The target is a PA4642 family protein.

Target sequence: MALSQPATFNEEWSDERVFAYLNQLPPSGVNADFHVLYHAFKHMRPTDYERLLTQFIADGRDINAKDPEGQRIHDVIAKFPRQSAPFLEVLAKFA

Starting minibinder sequence: SKFLKKLKSMEGLKELVREKVKEVLKVEPDPEKVLEAARPYIMKLIELARKIGGKPTEQDLYELEGVAMDLIDEAKAARKAAQ

Predicted starting complex, target first:
């Protein structure tokens, strides 16, 4: 019998899974474009996030959308220093 | 065992992280500190997954922290609504 299967990790997301985030409805009082950017940031890898952002821009959405405190996604991500660098690099491609 | 089965998939690891973050939220009044308090457990889960033959990456660690952030965001909103 071959070795047991390793645990399932490092899965690249399908386009359907990534682009489903574009349809997320925001919570009350939150800009819809900002919500998509933040919710995806919490759950996607930087490479999946880049695919999302490519479609996000193609759909005419606002990458500079602000949260209720007036912060863009860039400002919010910067508060997570261990996670932030690869995401900020991706965002810079669309600045 | 159910714990070992959870170590074999991202969905299982996410469930374990949710349980831990809920525990930390009970004793850490500052939600901004909850992720840092939960991080040693998240790192231990990654180590245990590796010991059973998994190959979790740094990006998988990030996904687990994303689950923690969801619960922290929910707790912050619930505490603000209760004021």
């Amino acid at each position: 019998m071959a070795l047991s299967q390793p645990a399932t990790f490092n899965e690249e997301w399908s386009d359907e899974r990534v682009f489903a985030y574009l349809n997320q409805l925001p919570p009350s009082g939150v800009n819809a474009d900002f919500h998509v950017l933040y919710h995806a940031f919490k759950h996607m890898r930087p490479t999946d996030y880049e695919r999302l952002l490519t479609q996000f821009i193609a759909d005419g959405r606002d990458i500079n959308a602000k949260d209720p405190e007036g912060q863009r996604i860039h400002d919010v991500i910067a508060k997570f220093p261990r996670q932030s660098a690869p995401f900020l690099e991706v965002l810079a491609k669309f600045a | 065992s159910k714990f070992l089965k959870k170590l074999k998939s991202m969905e299982g690891l996410k469930e374990l992280v949710r349980e831990k973050v809920k525990e930390v939220l009970k004793v850490e009044p500052d939600p901004e500190k909850v992720l840092e308090a939960a991080r040693p457990y998240i790192m231990k889960l990654i180590e245990l997954a590796r010991k059973i033959g998994g190959k979790p990456t740094e990006q998988d660690l990030y996904e687990l922290e994303g689950v923690a952030m969801d619960l922290i965001d929910e707790a912050k909103a619930a505490r603000k609504a209760a004021q």

All structures and effects on binding described here are computed by a prediction model, not measured in a laboratory.

## G66A

What does adding a methyl group to the binder's helix 4 through G66A do? The replacement is predicted to be damaging, so the starting design remains the parent sequence, from which new mutants are made. Gly66 lies lightly against the target's Lys42 and His43, perhaps leaving no room for a side chain, though the mutant cannot be placed reliably enough to check.

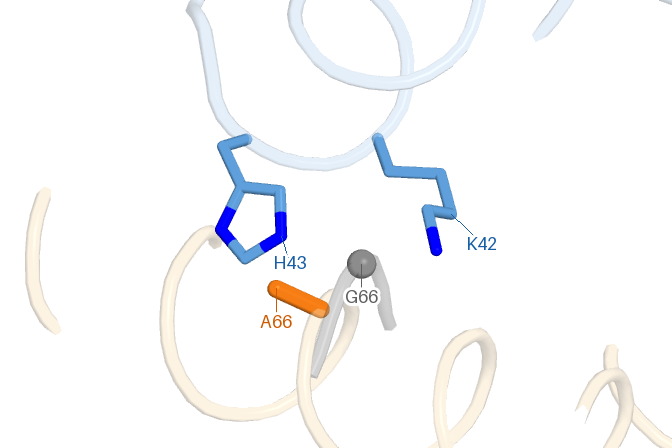
G66A beside target Lys42 and His43, with the old side chain gray, the new one orange and target residues blue. The close-ups each come from a single predicted structure, whose polar contacts are dashed; only those that persist from model to model count as bonds in the text.

## D73H

Can histidine stand in for an acid in helix 4, as in D73H? Predicted affinity decreases sharply. The binder's Asp73 rests against and hydrogen bonds to target Tyr38, and forms a salt bridge with target Lys42. The mutant's binding geometry is uncertain, but a mostly neutral ring would probably forfeit that charge pairing.

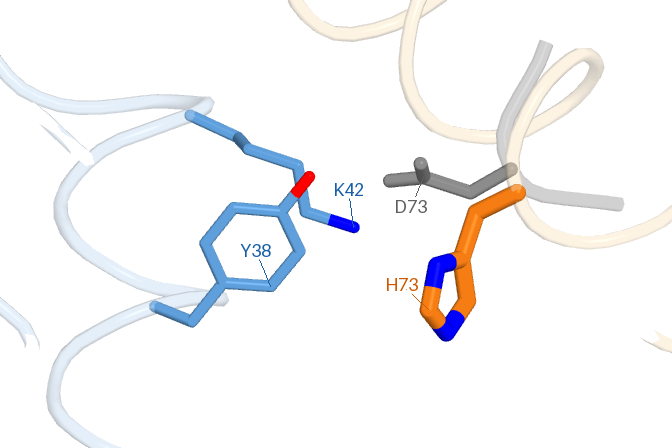
D73H with target Tyr38 and Lys42.

## P40A and Q59A

What follows from two alanines, P40A in helix 3 and Q59A in helix 4? This mutant is expected to be a weaker binder. Position 40 has no lasting target contact either way. Gln59 packs against target Arg45 and Pro46, whereas Ala59 only brushes Arg45. The binder also shifts, losing some packing on target Phe9 and Asn10. The shorter side chain at 59 may be responsible, but P40A could act indirectly.

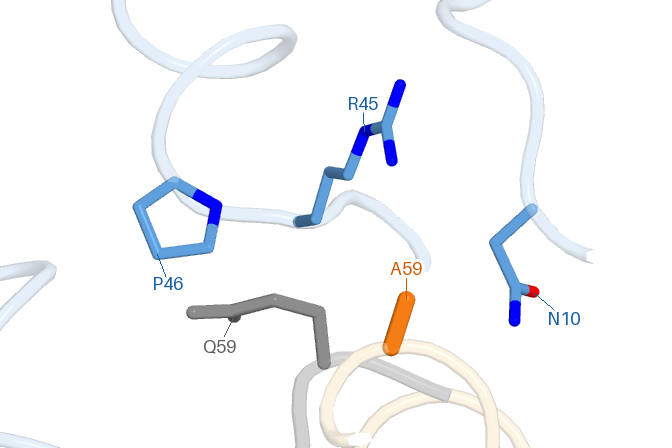
Q59A with target Asn10, Arg45 and Pro46.

## D70W

How does a large aromatic fare in helix 4 with D70W? It is predicted to diminish binding greatly. The binder's Asp70 makes a salt bridge to target Lys42 and a hydrogen bond to target His43. No dependable complex emerges with tryptophan, whose uncharged bulk seems ill suited to these polar partners.

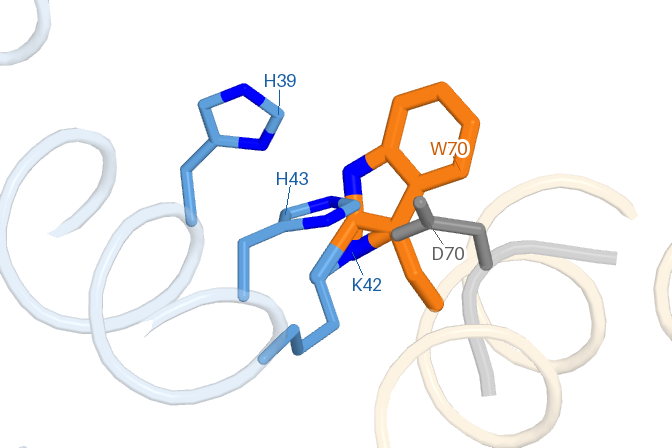
D70W with target His39, Lys42 and His43.

## R39M

Does removing a positive charge from helix 3 with R39M matter? The replacement is predicted to be tolerated, without clear gain, and is not kept. The binder's Arg39 lies against the like-charged target Arg82, which methionine hardly reaches. Binder Leu61 and Glu65 now engage that arginine, and binder Tyr62 meets target Pro86. These seemingly helpful changes do not explain the flat result.

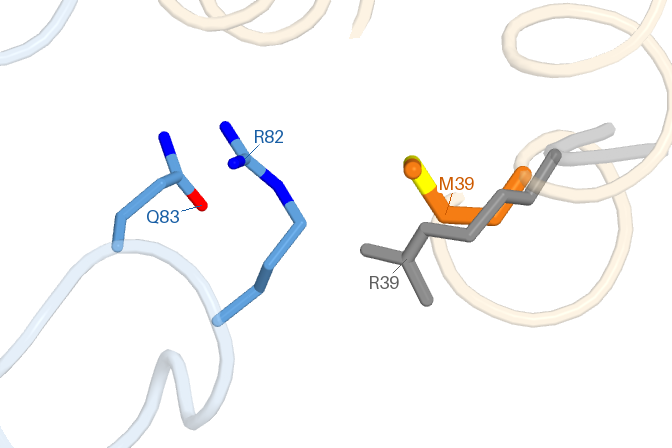
R39M with target Arg82 and Gln83.

## G66Y

What if G66Y puts an aromatic ring on helix 4? Predicted affinity decreases steeply, and the model finds no trustworthy arrangement. Since alanine is also unfavorable, the likely lesson is that glycine lets this helix approach target Lys42 and His43 more closely than a side chain would allow.

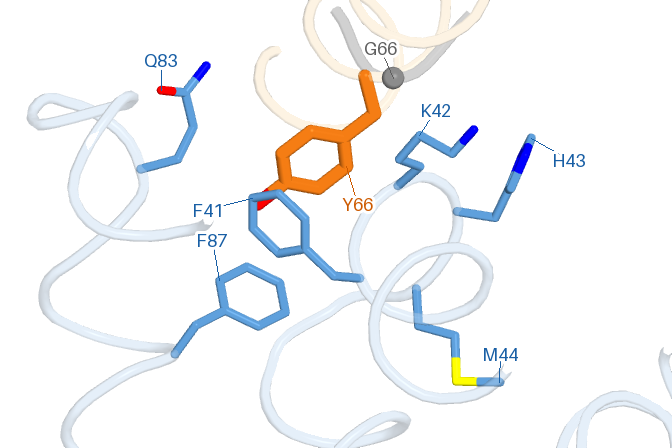
G66Y with target Phe41, Lys42, His43, Met44, Gln83 and Phe87.

## D70M

Would the flexible side chain of D70M suit helix 4? The mutant is expected to be a much weaker binder, and its placement is unresolved. Methionine adapts its shape more readily than tryptophan, but cannot reproduce aspartate's polar bonds to target Lys42 and His43. This suggests that chemistry matters here, beyond size alone.

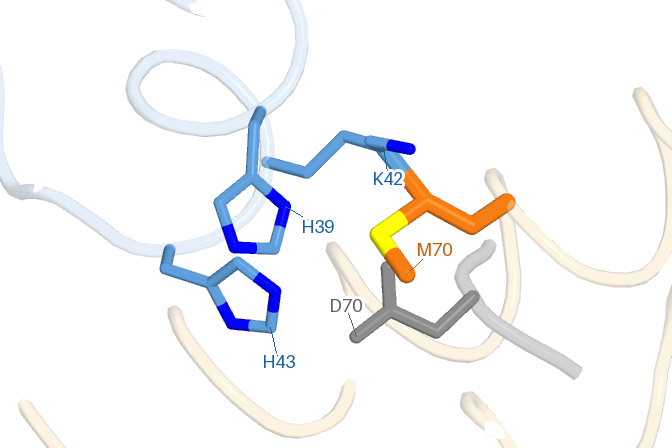
D70M with target His39, Lys42 and His43.

## K55R and D70L

How does K55R, in a binder loop, combine with D70L in helix 4? The pair is predicted to be damaging and yields no reliable complex. Lys55 only grazes target Phe9, and arginine preserves its charge. Leucine removes the acid that pairs with target Lys42 and His43, making it the likelier cause, although neither replacement is tested alone.

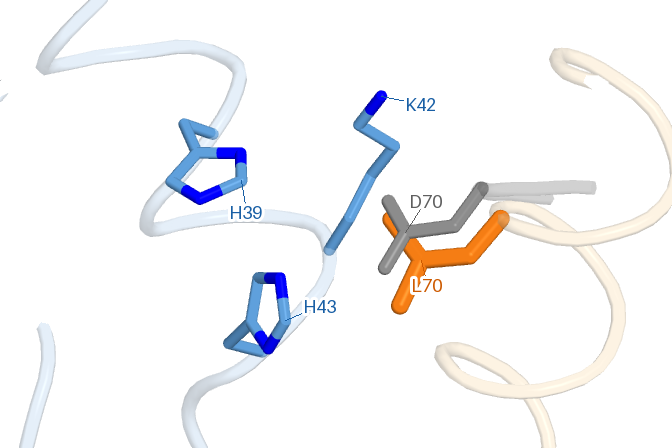
D70L with target His39, Lys42 and His43.

## S9T and E65R

What happens when the loop replacement S9T accompanies a charge reversal in helix 4, E65R? Predicted affinity increases, and this mutant becomes the parent sequence. Position 9 stays peripheral, trading faint contact with target Ala7 and Thr8 for Pro6. Where Glu65 hydrogen bonds to target Gln83, Arg65 bonds to the target backbone at Phe41 and Lys42 and lies against Gln83 and Phe87.

The binder shifts, letting its Gln59 reach target Trp13 and the backbone of His43 and Arg45, while its Lys14 leaves the like-charged target Arg17. Some packing is lost elsewhere. Arginine's reach and hydrogen bond donors plausibly help, but its contribution cannot be separated from that of S9T.

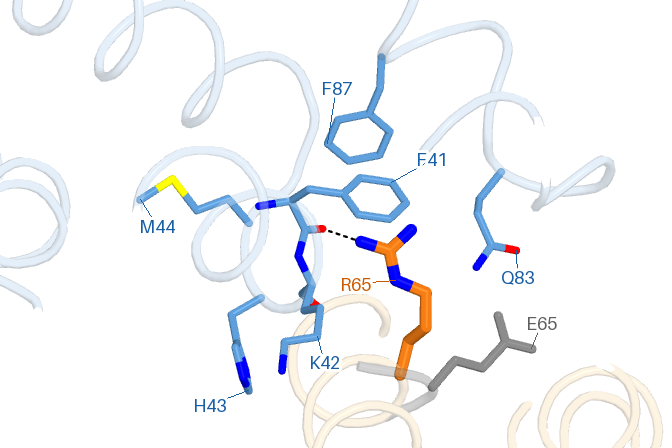
E65R with target Phe41, Lys42, His43, Met44, Gln83 and Phe87.

## D70Y

Can tyrosine's hydroxyl serve in place of an acid through D70Y? The replacement is predicted to be severely damaging, with no convincing bound arrangement. In the new parent sequence, Asp70 still engages target Lys42 and His43. Every substitute tried at this position lacks its negative charge, which points to the salt bridge as important.

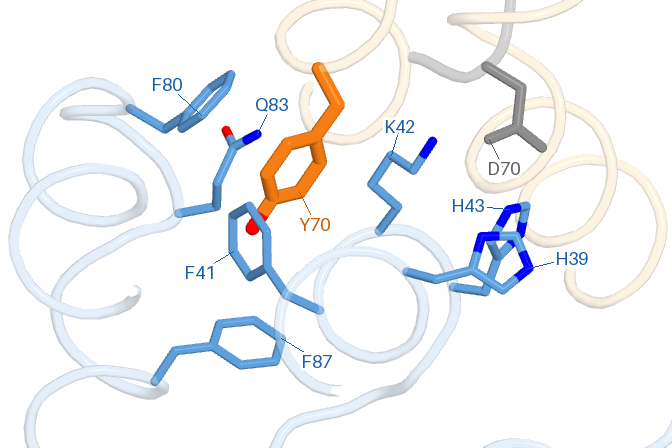
D70Y superimposed on the earlier design's pose, with target residues including Phe41, Lys42 and His43.

## A49S

What does a hydroxyl added to helix 3 by A49S contribute? Predicted affinity is essentially unchanged, and the parent sequence keeps alanine. Both residues merely skim target Phe9, so the position probably has little influence in this orientation.

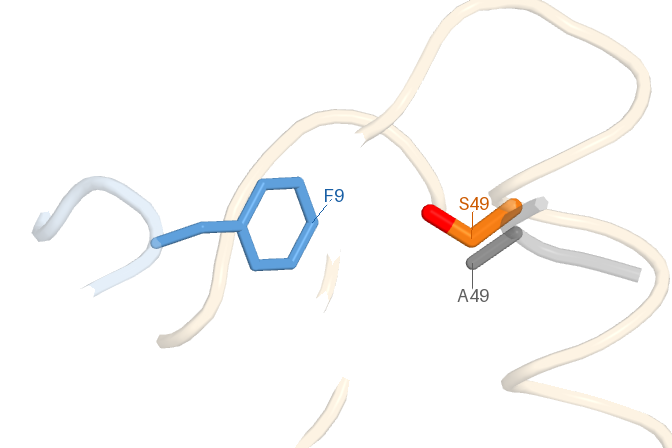
A49S with target Phe9.

## E36Y and Q59I

How do two more hydrophobic residues perform, E36Y in helix 3 and Q59I in helix 4? Together they are predicted to diminish binding substantially. Tyr36 loses glutamate's contact with target Arg82, and binder Arg39 parts from it too. Ile59 still touches target Arg45, but gives up glutamine's backbone hydrogen bonds and its packing against target Trp13. Either site could account for the decline.

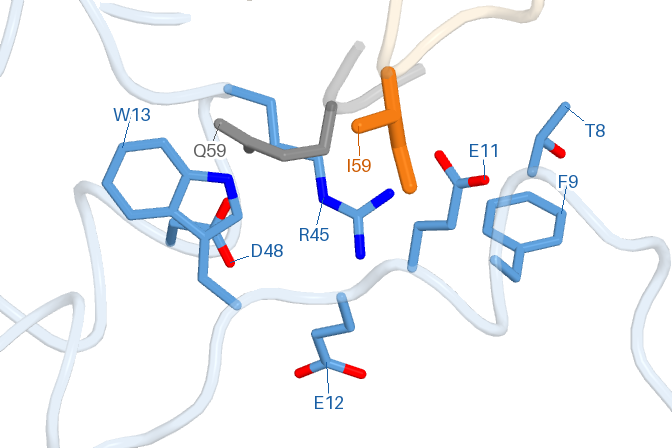
Q59I with target residues including Phe9, Trp13 and Arg45.

## D73E

Does lengthening an acid by one carbon, as D73E does, make a difference? Predicted affinity decreases greatly. Glu73 retains the hydrogen bond to target Tyr38 and the salt bridge to target Lys42, even adding packing against the lysine, while binder Arg65 loses target Phe87. The contacts do not explain so large an effect, but charge alone appears insufficient here.

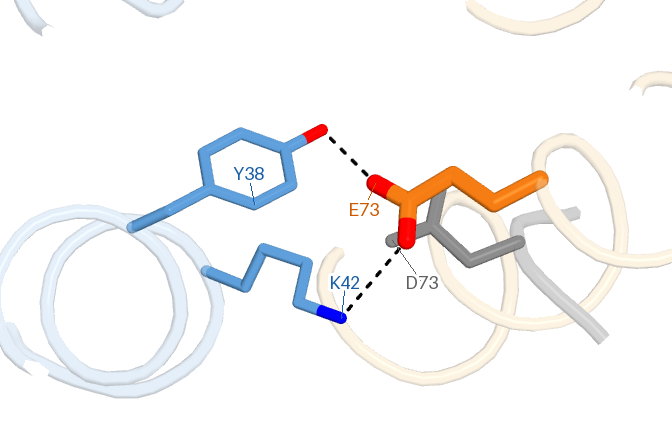
D73E with target Tyr38 and Lys42.

## T9I and V67R

What comes of pairing T9I in the loop with V67R in helix 4? The mutant is expected to be a far weaker binder. Ile9 loses threonine's slight contact with target Pro6, while Arg67, like valine, scarcely meets target His43. Elsewhere, binder Leu13 and Pro56 leave target Phe9, and binder Gln59 loses its bond to the target's His43 backbone. The harm may be indirect and cannot be assigned to either replacement.

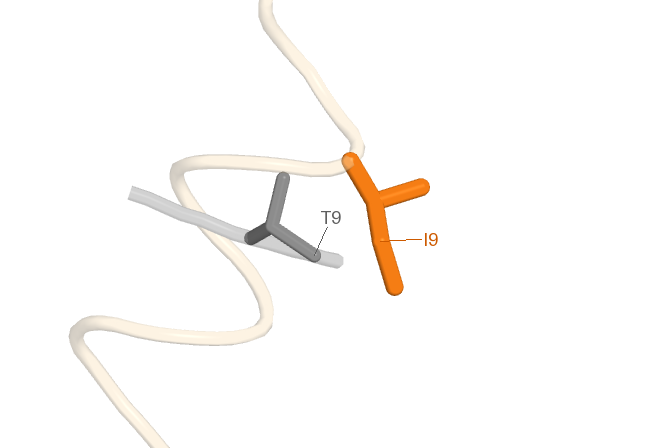
T9I with the old binder superimposed on the new pose and no target residue near enough to draw.

## K8I

How does helix 1 respond to exchanging a charge for a branched hydrocarbon in K8I? The replacement is predicted to be tolerated, with about the same affinity, and is not carried forward. Lys8 brushes target Ala7 and Phe9, and Ile8 brushes target Thr8 and Phe9. Neither seems engaged enough to matter.

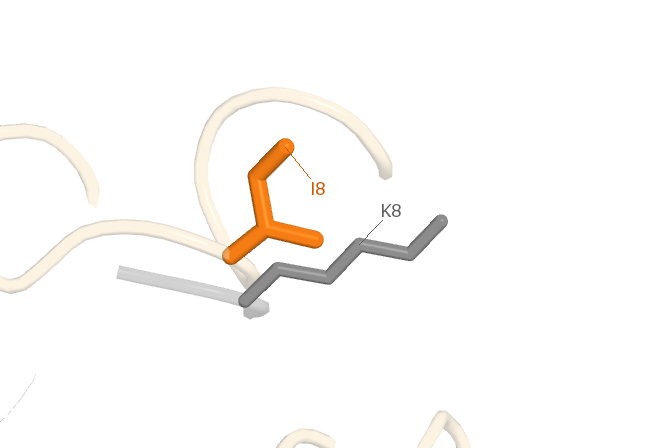
K8I, with no target residue close enough to show.

## Q59P

What does proline do near the start of helix 4 in Q59P? It is predicted to be advantageous and joins the parent sequence. Pro59 preserves packing against target Trp13 and Arg45 while surrendering glutamine's hydrogen bonds to the target backbone at His43 and Arg45. Contacts alone do not explain the gain. Proline often fits a helix's first turn, so its rigidity may steady this segment.

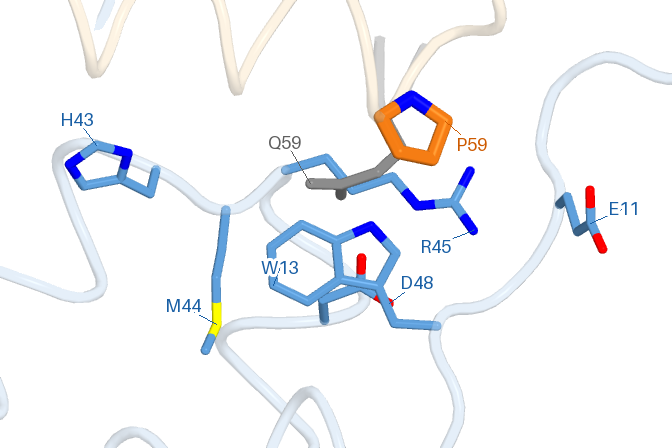
Q59P with target residues including Trp13, His43 and Arg45.

## A37K and R65Y

What is the effect of A37K in helix 3 together with R65Y in helix 4? Predicted affinity decreases markedly. Position 37 makes no consistent target contact with either residue. Tyr65 lies against target Gln83, abandoning arginine's contacts with target Phe41, Lys42 and Phe87. The binder moves, gaining some packing but separating its Glu58 from target Arg45 and its Pro59 from target Trp13. Either replacement could drive this rearrangement.

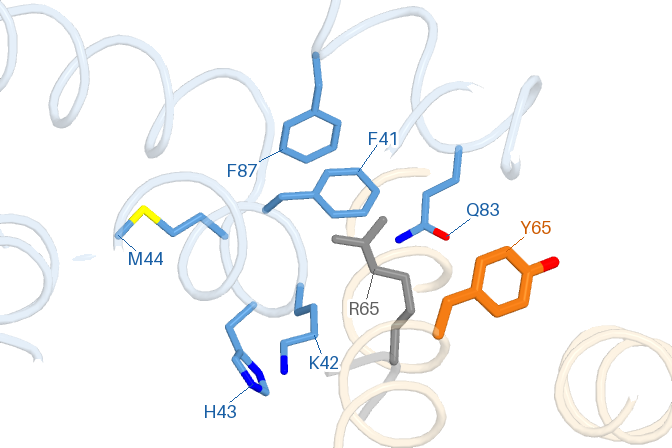
R65Y with target Phe41, Lys42, His43, Met44, Gln83 and Phe87.

## Y62D

Would an acid near target Arg45, introduced by Y62D, suit helix 4? It is predicted to be highly damaging. The binder's Tyr62 spreads across target Met44, Arg45, Pro46 and Phe87, whereas aspartate hardly reaches target Lys42 and Arg45. Binder Glu58 and Pro59 also lose contacts, and new ones from binder Thr57 and Arg65 apparently cannot compensate. The ring's broad surface seems to be what this patch needs.

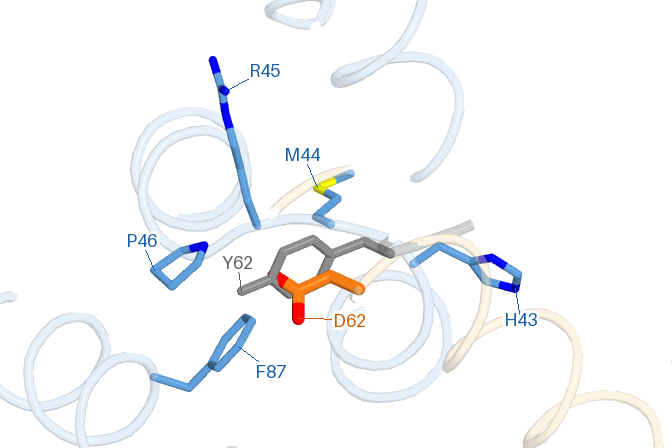
Y62D with target His43, Met44, Arg45, Pro46 and Phe87.

## R65F

How does phenylalanine compare with arginine in R65F? It is predicted to boost binding and is kept. Phe65 rests against target Gln83, giving up the backbone hydrogen bonds and the contact with target Phe87. Meanwhile, binder Pro31 gains packing against target Phe80, and binder Leu35 and Met69 against target Gln83. This wider fit may outweigh the lost bonds. The contrast with tyrosine could reflect its hydroxyl or the accompanying A37K.

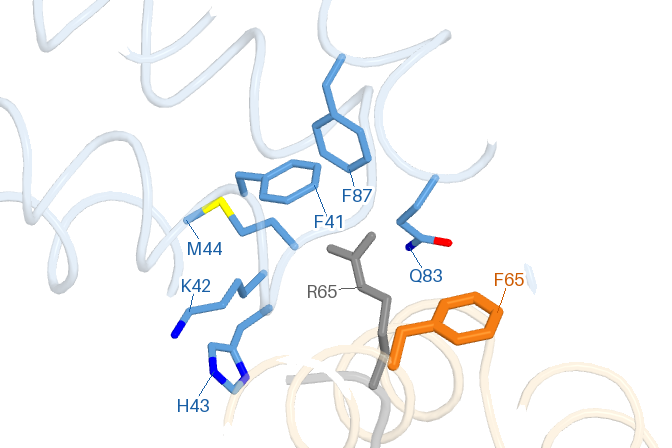
R65F with target Phe41, Lys42, His43, Met44, Gln83 and Phe87.

## What the predictions favor

The best design carries S9T, Q59P and E65F relative to the start. It is expected to be a much stronger binder, and its interface is modelled with confidence.

Final sequence: SKFLKKLKTMEGLKELVREKVKEVLKVEPDPEKVLEAARPYIMKLIELARKIGGKPTEPDLYELFGVAMDLIDEAKAARKAAQ

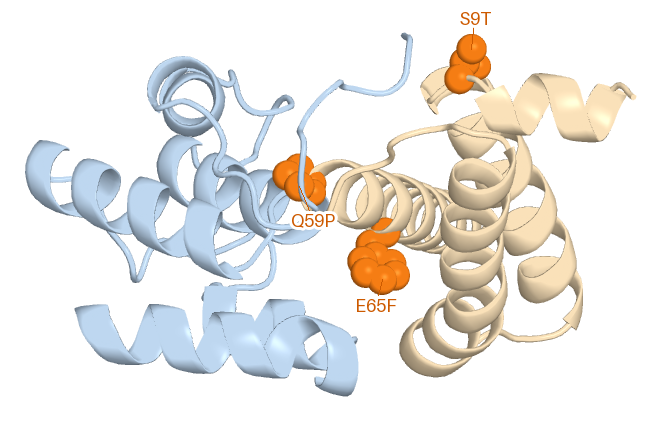
The whole final complex, with the target pale blue, the binder pale orange and side chains that differ from the start as orange spheres.

The predictions favor an interface carried by the binder's helix 4. Two aspartates share target Lys42, with Asp70 also bonding to target His43 and Asp73 to target Tyr38 and Lys79. Binder Gly66 comes close enough to form a backbone hydrogen bond with that same Lys42.

Around this polar center, the preferred binder residues supply packing: proline at 59 against target Trp13 and Arg45, tyrosine at 62 across target Met44, Arg45, Pro46 and Phe87, and phenylalanine at 65 against target Gln83. The binder's Met69 and helix 3 extend the modelled interface over target Phe80 to Gln83.

The predictions argue against adding a side chain at binder position 66, removing the acid at 70, replacing Asp73 even with glutamate, or exchanging the ring at 62 for a small acid. The single replacements tried at binder positions 8, 39 and 49 make little difference to predicted binding.